# Fitting a minibinder to an Alcaligenaceae protein

How can a small protein cover exposed hydrophobic side chains when charged groups, which are costly to pull out of water, lie right beside them? That is the problem posed by this site on a carboxypeptidase regulatory-like domain-containing protein from Alcaligenaceae.

Target sequence: MKKFSLLFAWFFSAALSSTAIQAQETPTALPPPQYHGSIVYVTGGIGSDETAAFRRVRSKYSLSLNFSAHTNDGRAAFVSDVQVVVRDQNDSNTVLNITSDGPFCLIQLPAGSYTLHSTYEGVTQTRKITIQENKNTALDLNWSAKP

Starting 64-residue binder: MKYEFKIGYNPMIKAWQVNLEVFDEKKPESRRSYLIEFAESLSREQVEEKVKRFGKRLVKRYEQ

Structure prediction before any mutation:
């Protein structure tokens, strides 16, 4: 006699499990990854949405570079077109030679020791870096307008 | 999709100020605006070249 008690199961199938999450991540600001040989990198940082996207994914890359500069009055300036040259530990072979498209670079370098040469507005900073497997190494590089 | 920009030098803050906009002419509500400040040490020509490249990149991103 009770035929209608079995139907509430289809009420839960929609579960909300899948529908909204996928669409929100796809249109956001992360620029497309690029390649230098087998090395994957991404660079950008125009606007708050790109900045948030870089922050969200930085742990997936072995090297994170953040570039900054200040004017004589102390204001932050937008930094782009940083020439990023990564050489092996003997500073003899170039592993990567790219140009930044904003203040951020994320680079998937193999584990090892490298020399990083970063040039902004004709001023080069050199850092020795060690990349470890499954670890993000982060560097903040600043170009002050005056010493 | 298209982009537009205006470049001005603001002496009060000693910086170039650029308003970069990206939009689809068929969808006026699609317009997005970016305010970008560049150091005064850059020439206007350098700022313009950077902004054109950024505009083209943003257009491609929002087209697919």
């Amino acid at each position: 006699m009770k035929k209608f008690s079995l139907l509430f199961a289809w009420f839960f199938s929609a579960a909300l499990s899948s529908t909204a999450i996928q669409a929100q991540e796809t249109p956001t600001a992360l620029p497309p990854p690029q390649y230098h040989g087998s090395i994957v990198y991404v660079t950008g940082g125009i606007g708050s949405d790109e900045t948030a996207a870089f922050r969200r994914v930085r742990s997936k890359y072995s090297l994170s570079l953040n570039f900054s500069a200040h004017t004589n009055d102390g204001r932050a300036a937008f930094v782009s077109d940083v020439q990023v040259v990564v050489r092996d530990q003997n500073d003899s072979n170039t592993v990567l030679n790219i140009t930044s498209d904003g203040p951020f670079c994320l680079i998937q370098l193999p584990a090892g020791s490298y020399t990083l040469h970063s040039t902004y507005e004709g001023v080069t900073q050199t850092r020795k870096i060690t990349i470890q497997e499954n670890k993000n190494t982060a560097l903040d590089l600043n170009w002050s307008a005056k010493p | 999709m298209k982009y537009e920009f205006k470049i001005g030098y603001n002496p009060m803050i000693k910086a170039w100020q650029v308003n970069l906009e990206v939009f689809d002419e068929k969808k006026p509500e699609s317009r997005r605006s970016y305010l970008i400040e560049f150091a005064e040490s850059l020439s206007r020509e350098q700022v313009e070249e950077k902004v054109k490249r950024f505009g083209k990149r943003l257009v491609k991103r929002y087209e697919q």

All structures and outcomes here are computed, and none is confirmed by experiment. Each variant is made from the running best and compared with it, and its substitutions carry forward only if it takes that place.

## Strands 2 and 3

Binder Ala39, on strand 3, only grazes target Thr71 and Ala77. Does A39Y improve or worsen predicted binding? It worsens it. The variant has no reliable bound position, perhaps because the ring is too bulky here.

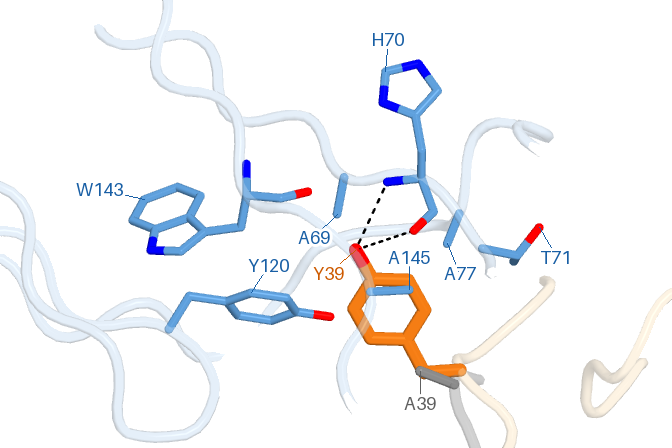
A39Y near target Thr71, Ala77 and Tyr120, with the old side chain gray, the new one orange and target residues blue. Dashes in these pictures mark polar contacts in a single prediction; the discussion ignores those that don't recur across predictions.

Does A39L, at the same lightly touching alanine, hold the target more firmly? Yes, more firmly in the prediction, and it becomes the running best. Leucine rests against target Thr71 and Ala77, probably filling space that alanine leaves empty and tyrosine overfills.

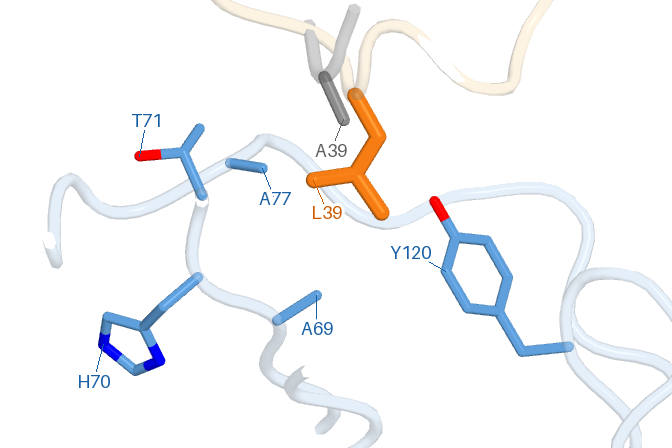
A39L near target Ala69, Thr71 and Ala77.

Binder Lys14, on strand 2, brushes target Asn72, while Phe38, on strand 3, leans on target Phe78. Would K14E with F38Y make a stronger or weaker binder? Weaker, by prediction. No dependable complex emerges, and the charge reversal cannot be separated from the added hydroxyl.

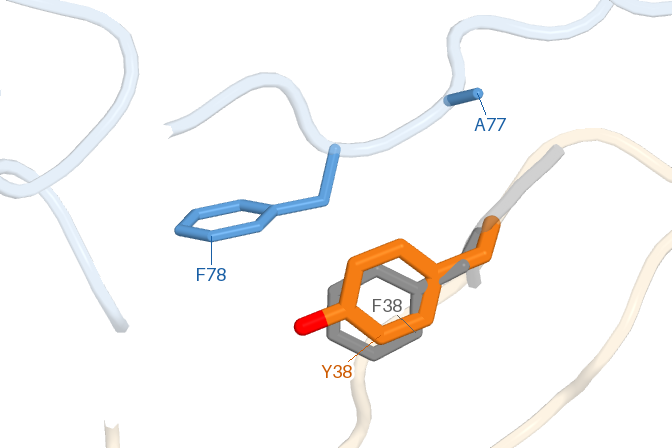
F38Y beside target Ala77 and Phe78.

Binder Leu39 covers target Thr71 and Ala77, and Leu58, on the binder's helix, just reaches target Ile46 and Glu50. Tighter or looser after L39T with L58M? Far looser, as modelled. The docking is uncertain; short, polar threonine may undo leucine's packing, though methionine could contribute.

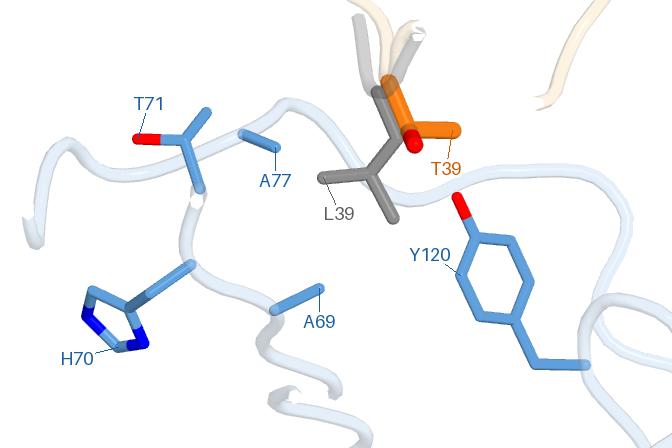
L39T overlaid on the earlier pose, near target Thr71 and Ala77.

Does K14R, replacing the lysine that skims target Asn72, leave affinity intact? Yes, predicted affinity is about the same, so the running best stays. Arginine lies against Asn72 and binder Leu39 reaches target Ala69, but these added contacts bring no clear gain.

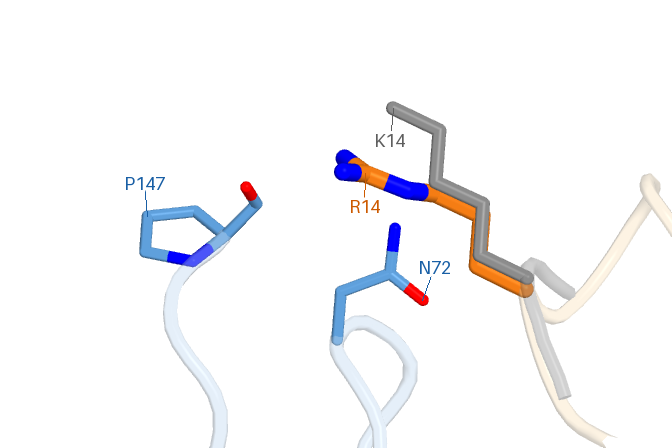
K14R beside target Asn72 and Pro147.

## The helix and its neighbors

Lys50, on the binder's helix, forms a salt bridge with target Asp81. Is K50E a stronger or weaker candidate? Far weaker, the prediction suggests. No convincing placement remains, plausibly because attraction to Asp81 becomes repulsion.

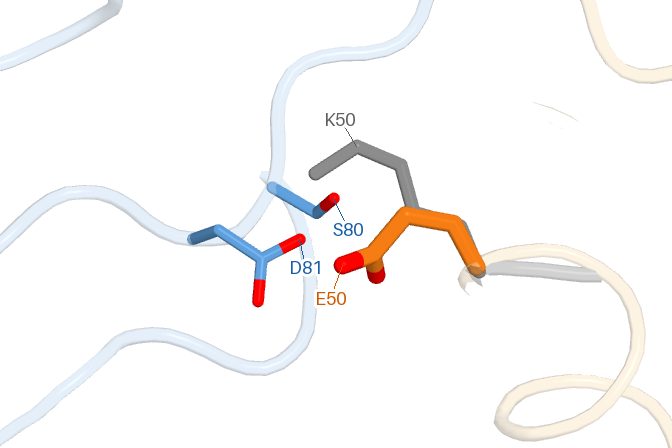
K50E overlaid on the earlier pose, near target Ser80 and Asp81.

Binder loop residue Leu42 touches target Glu121, and the helix's Phe54 sits on target Ile46, Phe78 and Ser80. Does L42K with F54V improve or worsen modelled binding? It worsens it. The bound arrangement is unclear; valine may be too small for this patch, but its effect is not isolated.

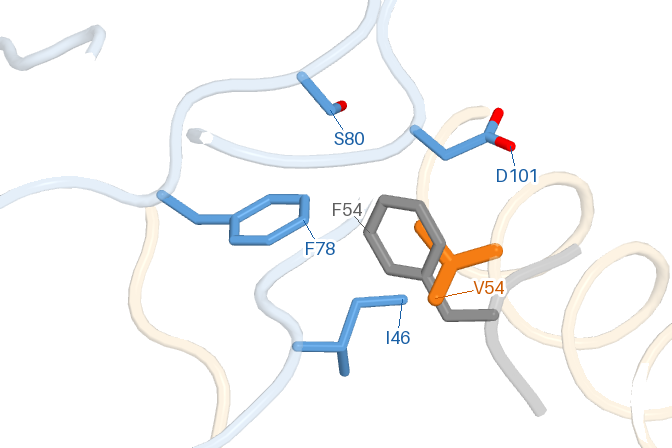
F54V near target Ile46, Phe78 and Ser80.

Binder helix residues Arg57 and Arg61 both pair with target Glu50. Arg57 also touches target Ile46, while Arg61 pairs with target Asp49 and hydrogen-bonds to the backbone of target Ala29. Does R57H with R61L grip more firmly? No, much less firmly, as computed. The variant cannot be placed reliably, possibly because those acids lose their positive partners.

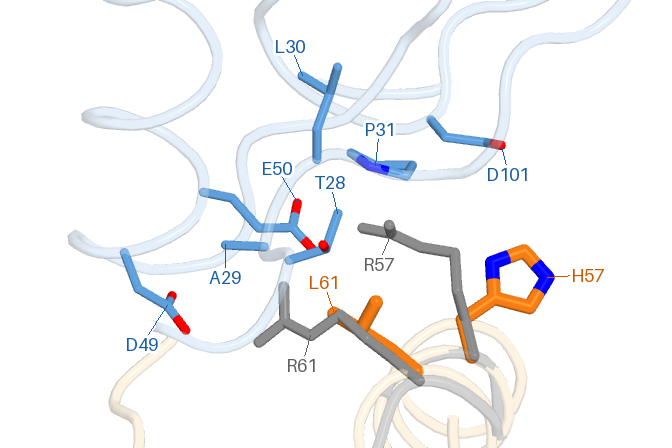
R57H and R61L overlaid on the earlier pose, near target Ala29, Asp49, Glu50 and Asp101.

Binder Glu37, on strand 3, has a salt bridge to target Arg75 and a backbone hydrogen bond to target Phe78; binder Lys50 pairs with target Asp81. Would you call E37Y with K50E stronger or weaker? Weaker, in the prediction. No trustworthy complex appears, and K50E, harmful alone, is the likely cause.

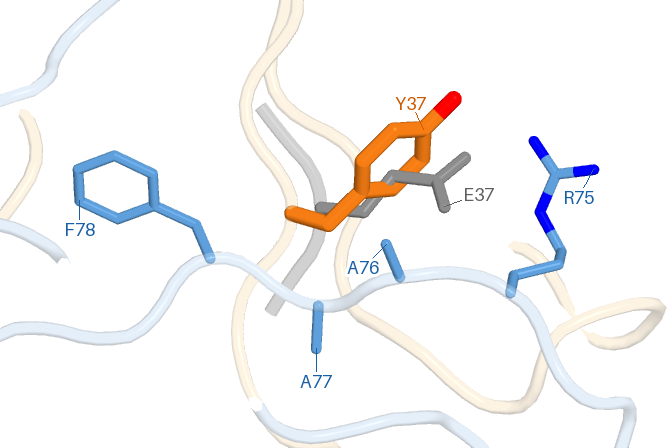
E37Y overlaid on the earlier pose, near target Arg75 and Phe78.

Binder Phe54 covers target Ile46, Phe78 and Ser80, with binder Leu58 at the fringe of Ile46. Tighter or looser after F54T with L58Q? Much looser binding is predicted. The placement is doubtful, and making both side chains polar probably spoils the helix's hydrophobic face.

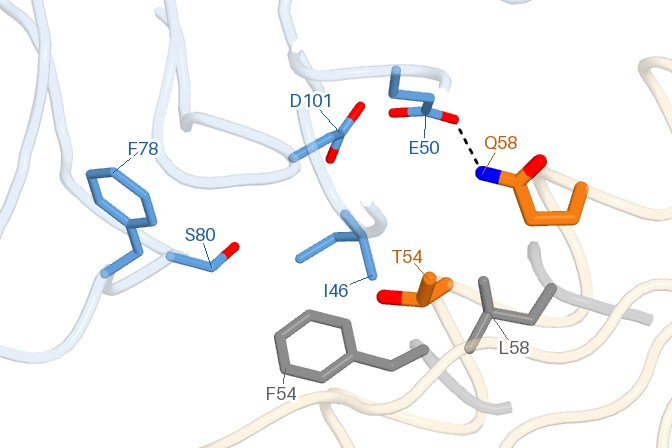
F54T and L58Q near target Ile46, Glu50 and Phe78.

Binder Arg61 engages target Ala29, Asp49 and Glu50. Does R61Y leave affinity intact? No, expected affinity drops. There is no reliable structure to inspect, but neutral tyrosine cannot form arginine's salt bridges, which may explain the loss.

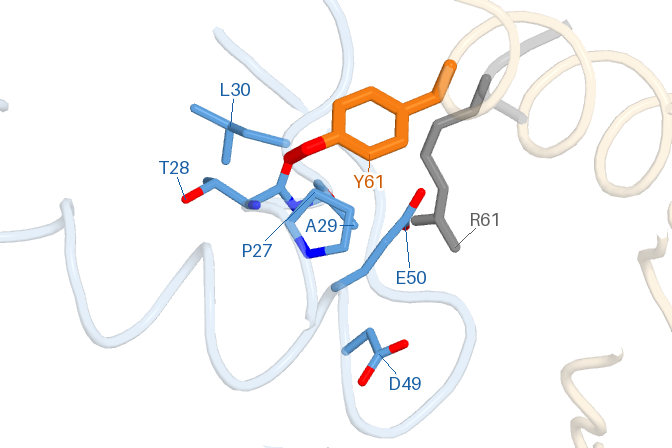
R61Y near target Ala29, Asp49 and Glu50.

## The target loop around Arg75

Binder loop residue Ile13 touches target Asp73 and Arg75, while Ala15, on strand 2, hardly reaches target Thr71. Is I13F with A15L a stronger or weaker candidate? Far stronger, by prediction, and it becomes the running best. Both new side chains lie against Arg75, and Leu15 also meets Thr71. Binder Leu39 gains target Ala69, while binder Glu37 loses its bridge to Arg75. Fuller coverage of the loop likely outweighs that loss, though neither substitution earns the credit alone.

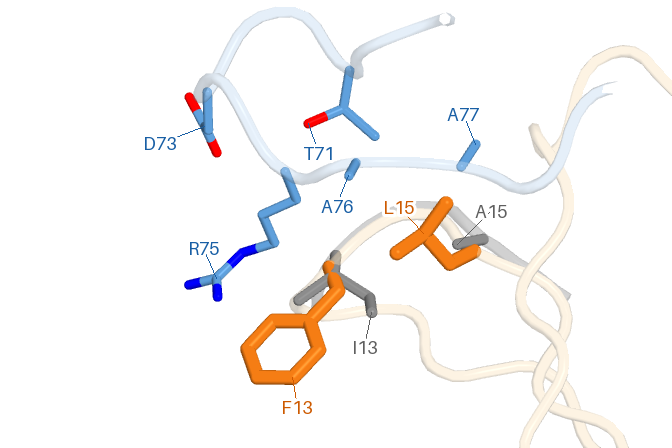
I13F and A15L near target Thr71, Asp73 and Arg75.

## The surface around target Ile46 and Asp101

Binder Phe54 still spans target Ile46, Phe78 and Ser80. Does F54I improve or worsen computed binding? It worsens it. Isoleucine keeps Ile46 and Phe78 but misses Ser80, although binder Leu58 now meets Ile46. The ring's breadth seems to matter beyond hydrophobicity alone, consistent with the valine and threonine variants.

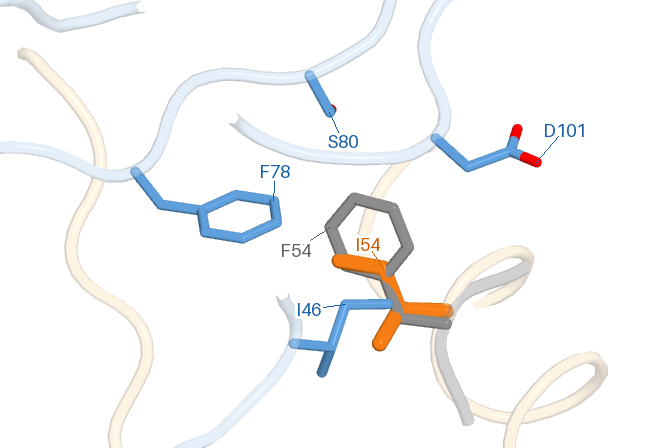
F54I near target Ile46, Phe78 and Ser80.

Binder Lys6, on strand 1, has no lasting target contact, while binder Arg57 now salt-bridges to target Asp101 and hydrogen-bonds to its backbone. Does K6N with R57M hold the target more firmly? Yes, more firmly as modelled, and both join the running best. Asn6 remains out of contact, and Met57 simply rests on Asp101. Binder Arg61 shifts its packing from target Glu50 to Pro31, and binder Tyr62 loses a hydrogen bond to target Asp49. These contacts do not readily explain the gain.

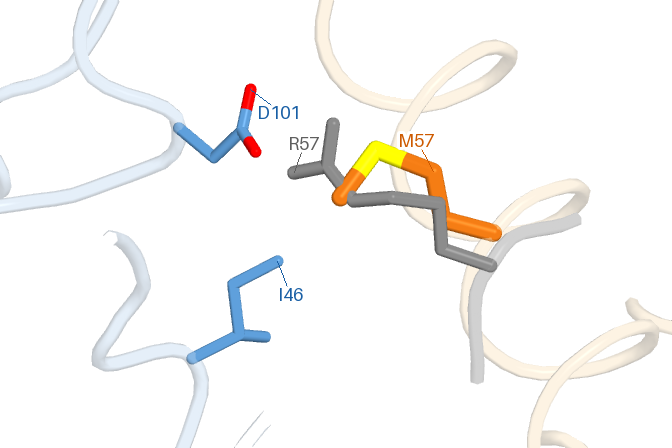
R57M near target Ile46 and Asp101.

## The sheet and the adjoining helix

Binder Glu29 lies in a loop without steady target contact, and binder Glu37 bonds to the backbone of target Phe78. Would E29A with E37D be stronger or weaker? Neither; predicted binding is comparable, and the running best stays. Asp37 keeps that bond, presumably because it uses only main-chain atoms.

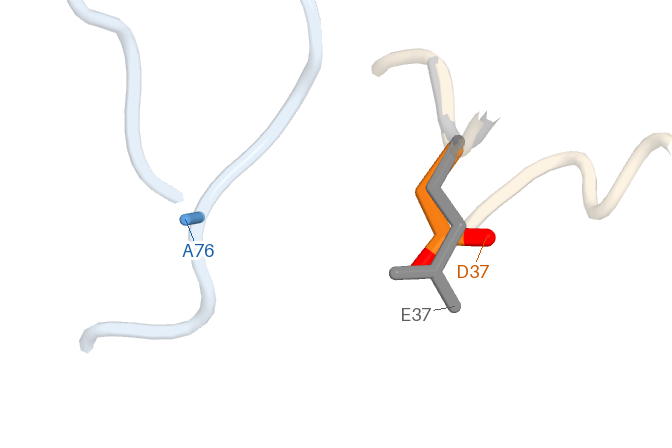
E37D beside target Ala76.

Binder Leu15 meets target Thr71 and Arg75, and Tyr34, on strand 3, covers target Ile46 and Gly47. Tighter or looser after L15M with Y34R? Looser, as computed. Met15 adds target Ala77, but Arg34 trades the ring's packing for a hydrogen bond to Ile46's backbone, and binder Arg32 loses its salt bridge to target Asp49. Losing the ring is a plausible cause, though it is not tested alone.

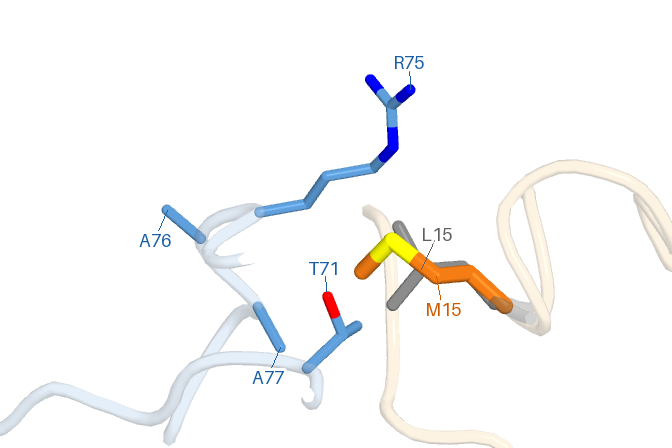
L15M near target Thr71, Arg75 and Ala77.

Binder Phe13 rests on target Arg75, and binder Phe38 on target Phe78. Does F13Q with F38Y leave affinity intact? No, predicted affinity drops sharply. Both contacts persist, but the binder shifts, gaining polar links to target Glu121 and Asp101 while losing contacts with target Asp49 and Gly47. Added polarity at either position may disturb the fit.

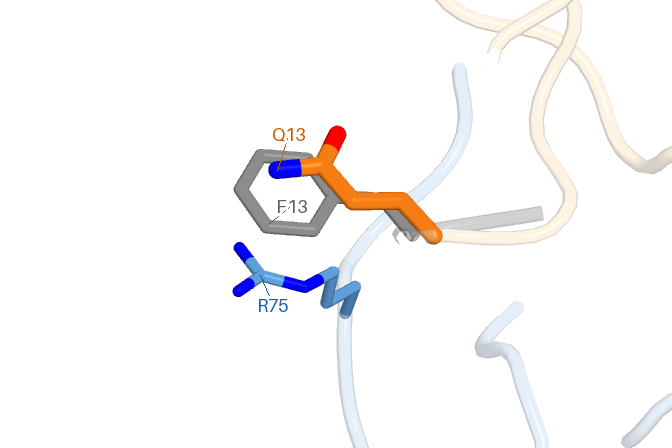
F13Q beside target Arg75.

Binder Leu58 makes only glancing contact with target Ile46 and Glu50. Is L58E a stronger or weaker candidate? Far weaker, according to the prediction. The new carboxylate sits close to target Glu50 and probably repels it. Binder Ile36 gains target Ile46, while binder Leu39 loses target Thr71.

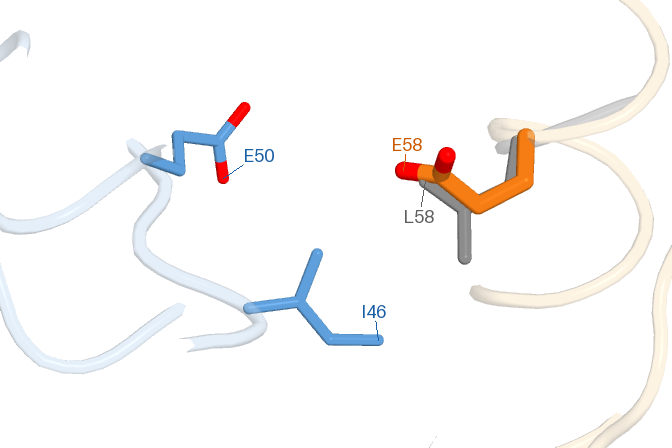
L58E near target Ile46 and Glu50.

## The whole interface

The overall best carries K6N, I13F, A15L, A39L and R57M. It is predicted to bind far better than the starting design, with a confidently modelled interface.

Final sequence: MKYEFNIGYNPMFKLWQVNLEVFDEKKPESRRSYLIEFLESLSREQVEEKVKRFGKMLVKRYEQ

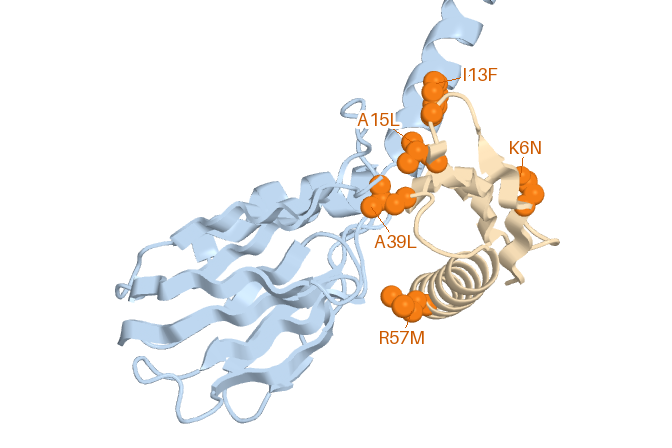
The final complex, with the target pale blue, the binder pale orange and side chains that differ from the start as orange spheres.

What does this target want from a binder? The predictions favor a hydrophobic center, with binder Tyr34, Ile36, Phe38 and especially the broad ring of Phe54 covering target Ile46 and Phe78. Beside it, binder position 37 supplies a backbone hydrogen bond with either glutamate or aspartate. They also favor leucine at binder position 39, and Phe13 together with Leu15, against the target loop from Thr71 to Ala77.

Around that center, the favored design sets positive side chains against acids: binder Lys50 and Arg53 face target Asp81, binder Arg61 faces target Glu50, and binder Arg32 faces target Asp49. Single substitutions support keeping Lys50 and Arg61, whereas the salt bridge at position 57 appears dispensable. The predictions argue against glutamate at binder positions 50 or 58, tyrosine at 39 or 61, and smaller side chains at 54. Tyrosine at 38 is also suspect, though it appears only alongside other substitutions.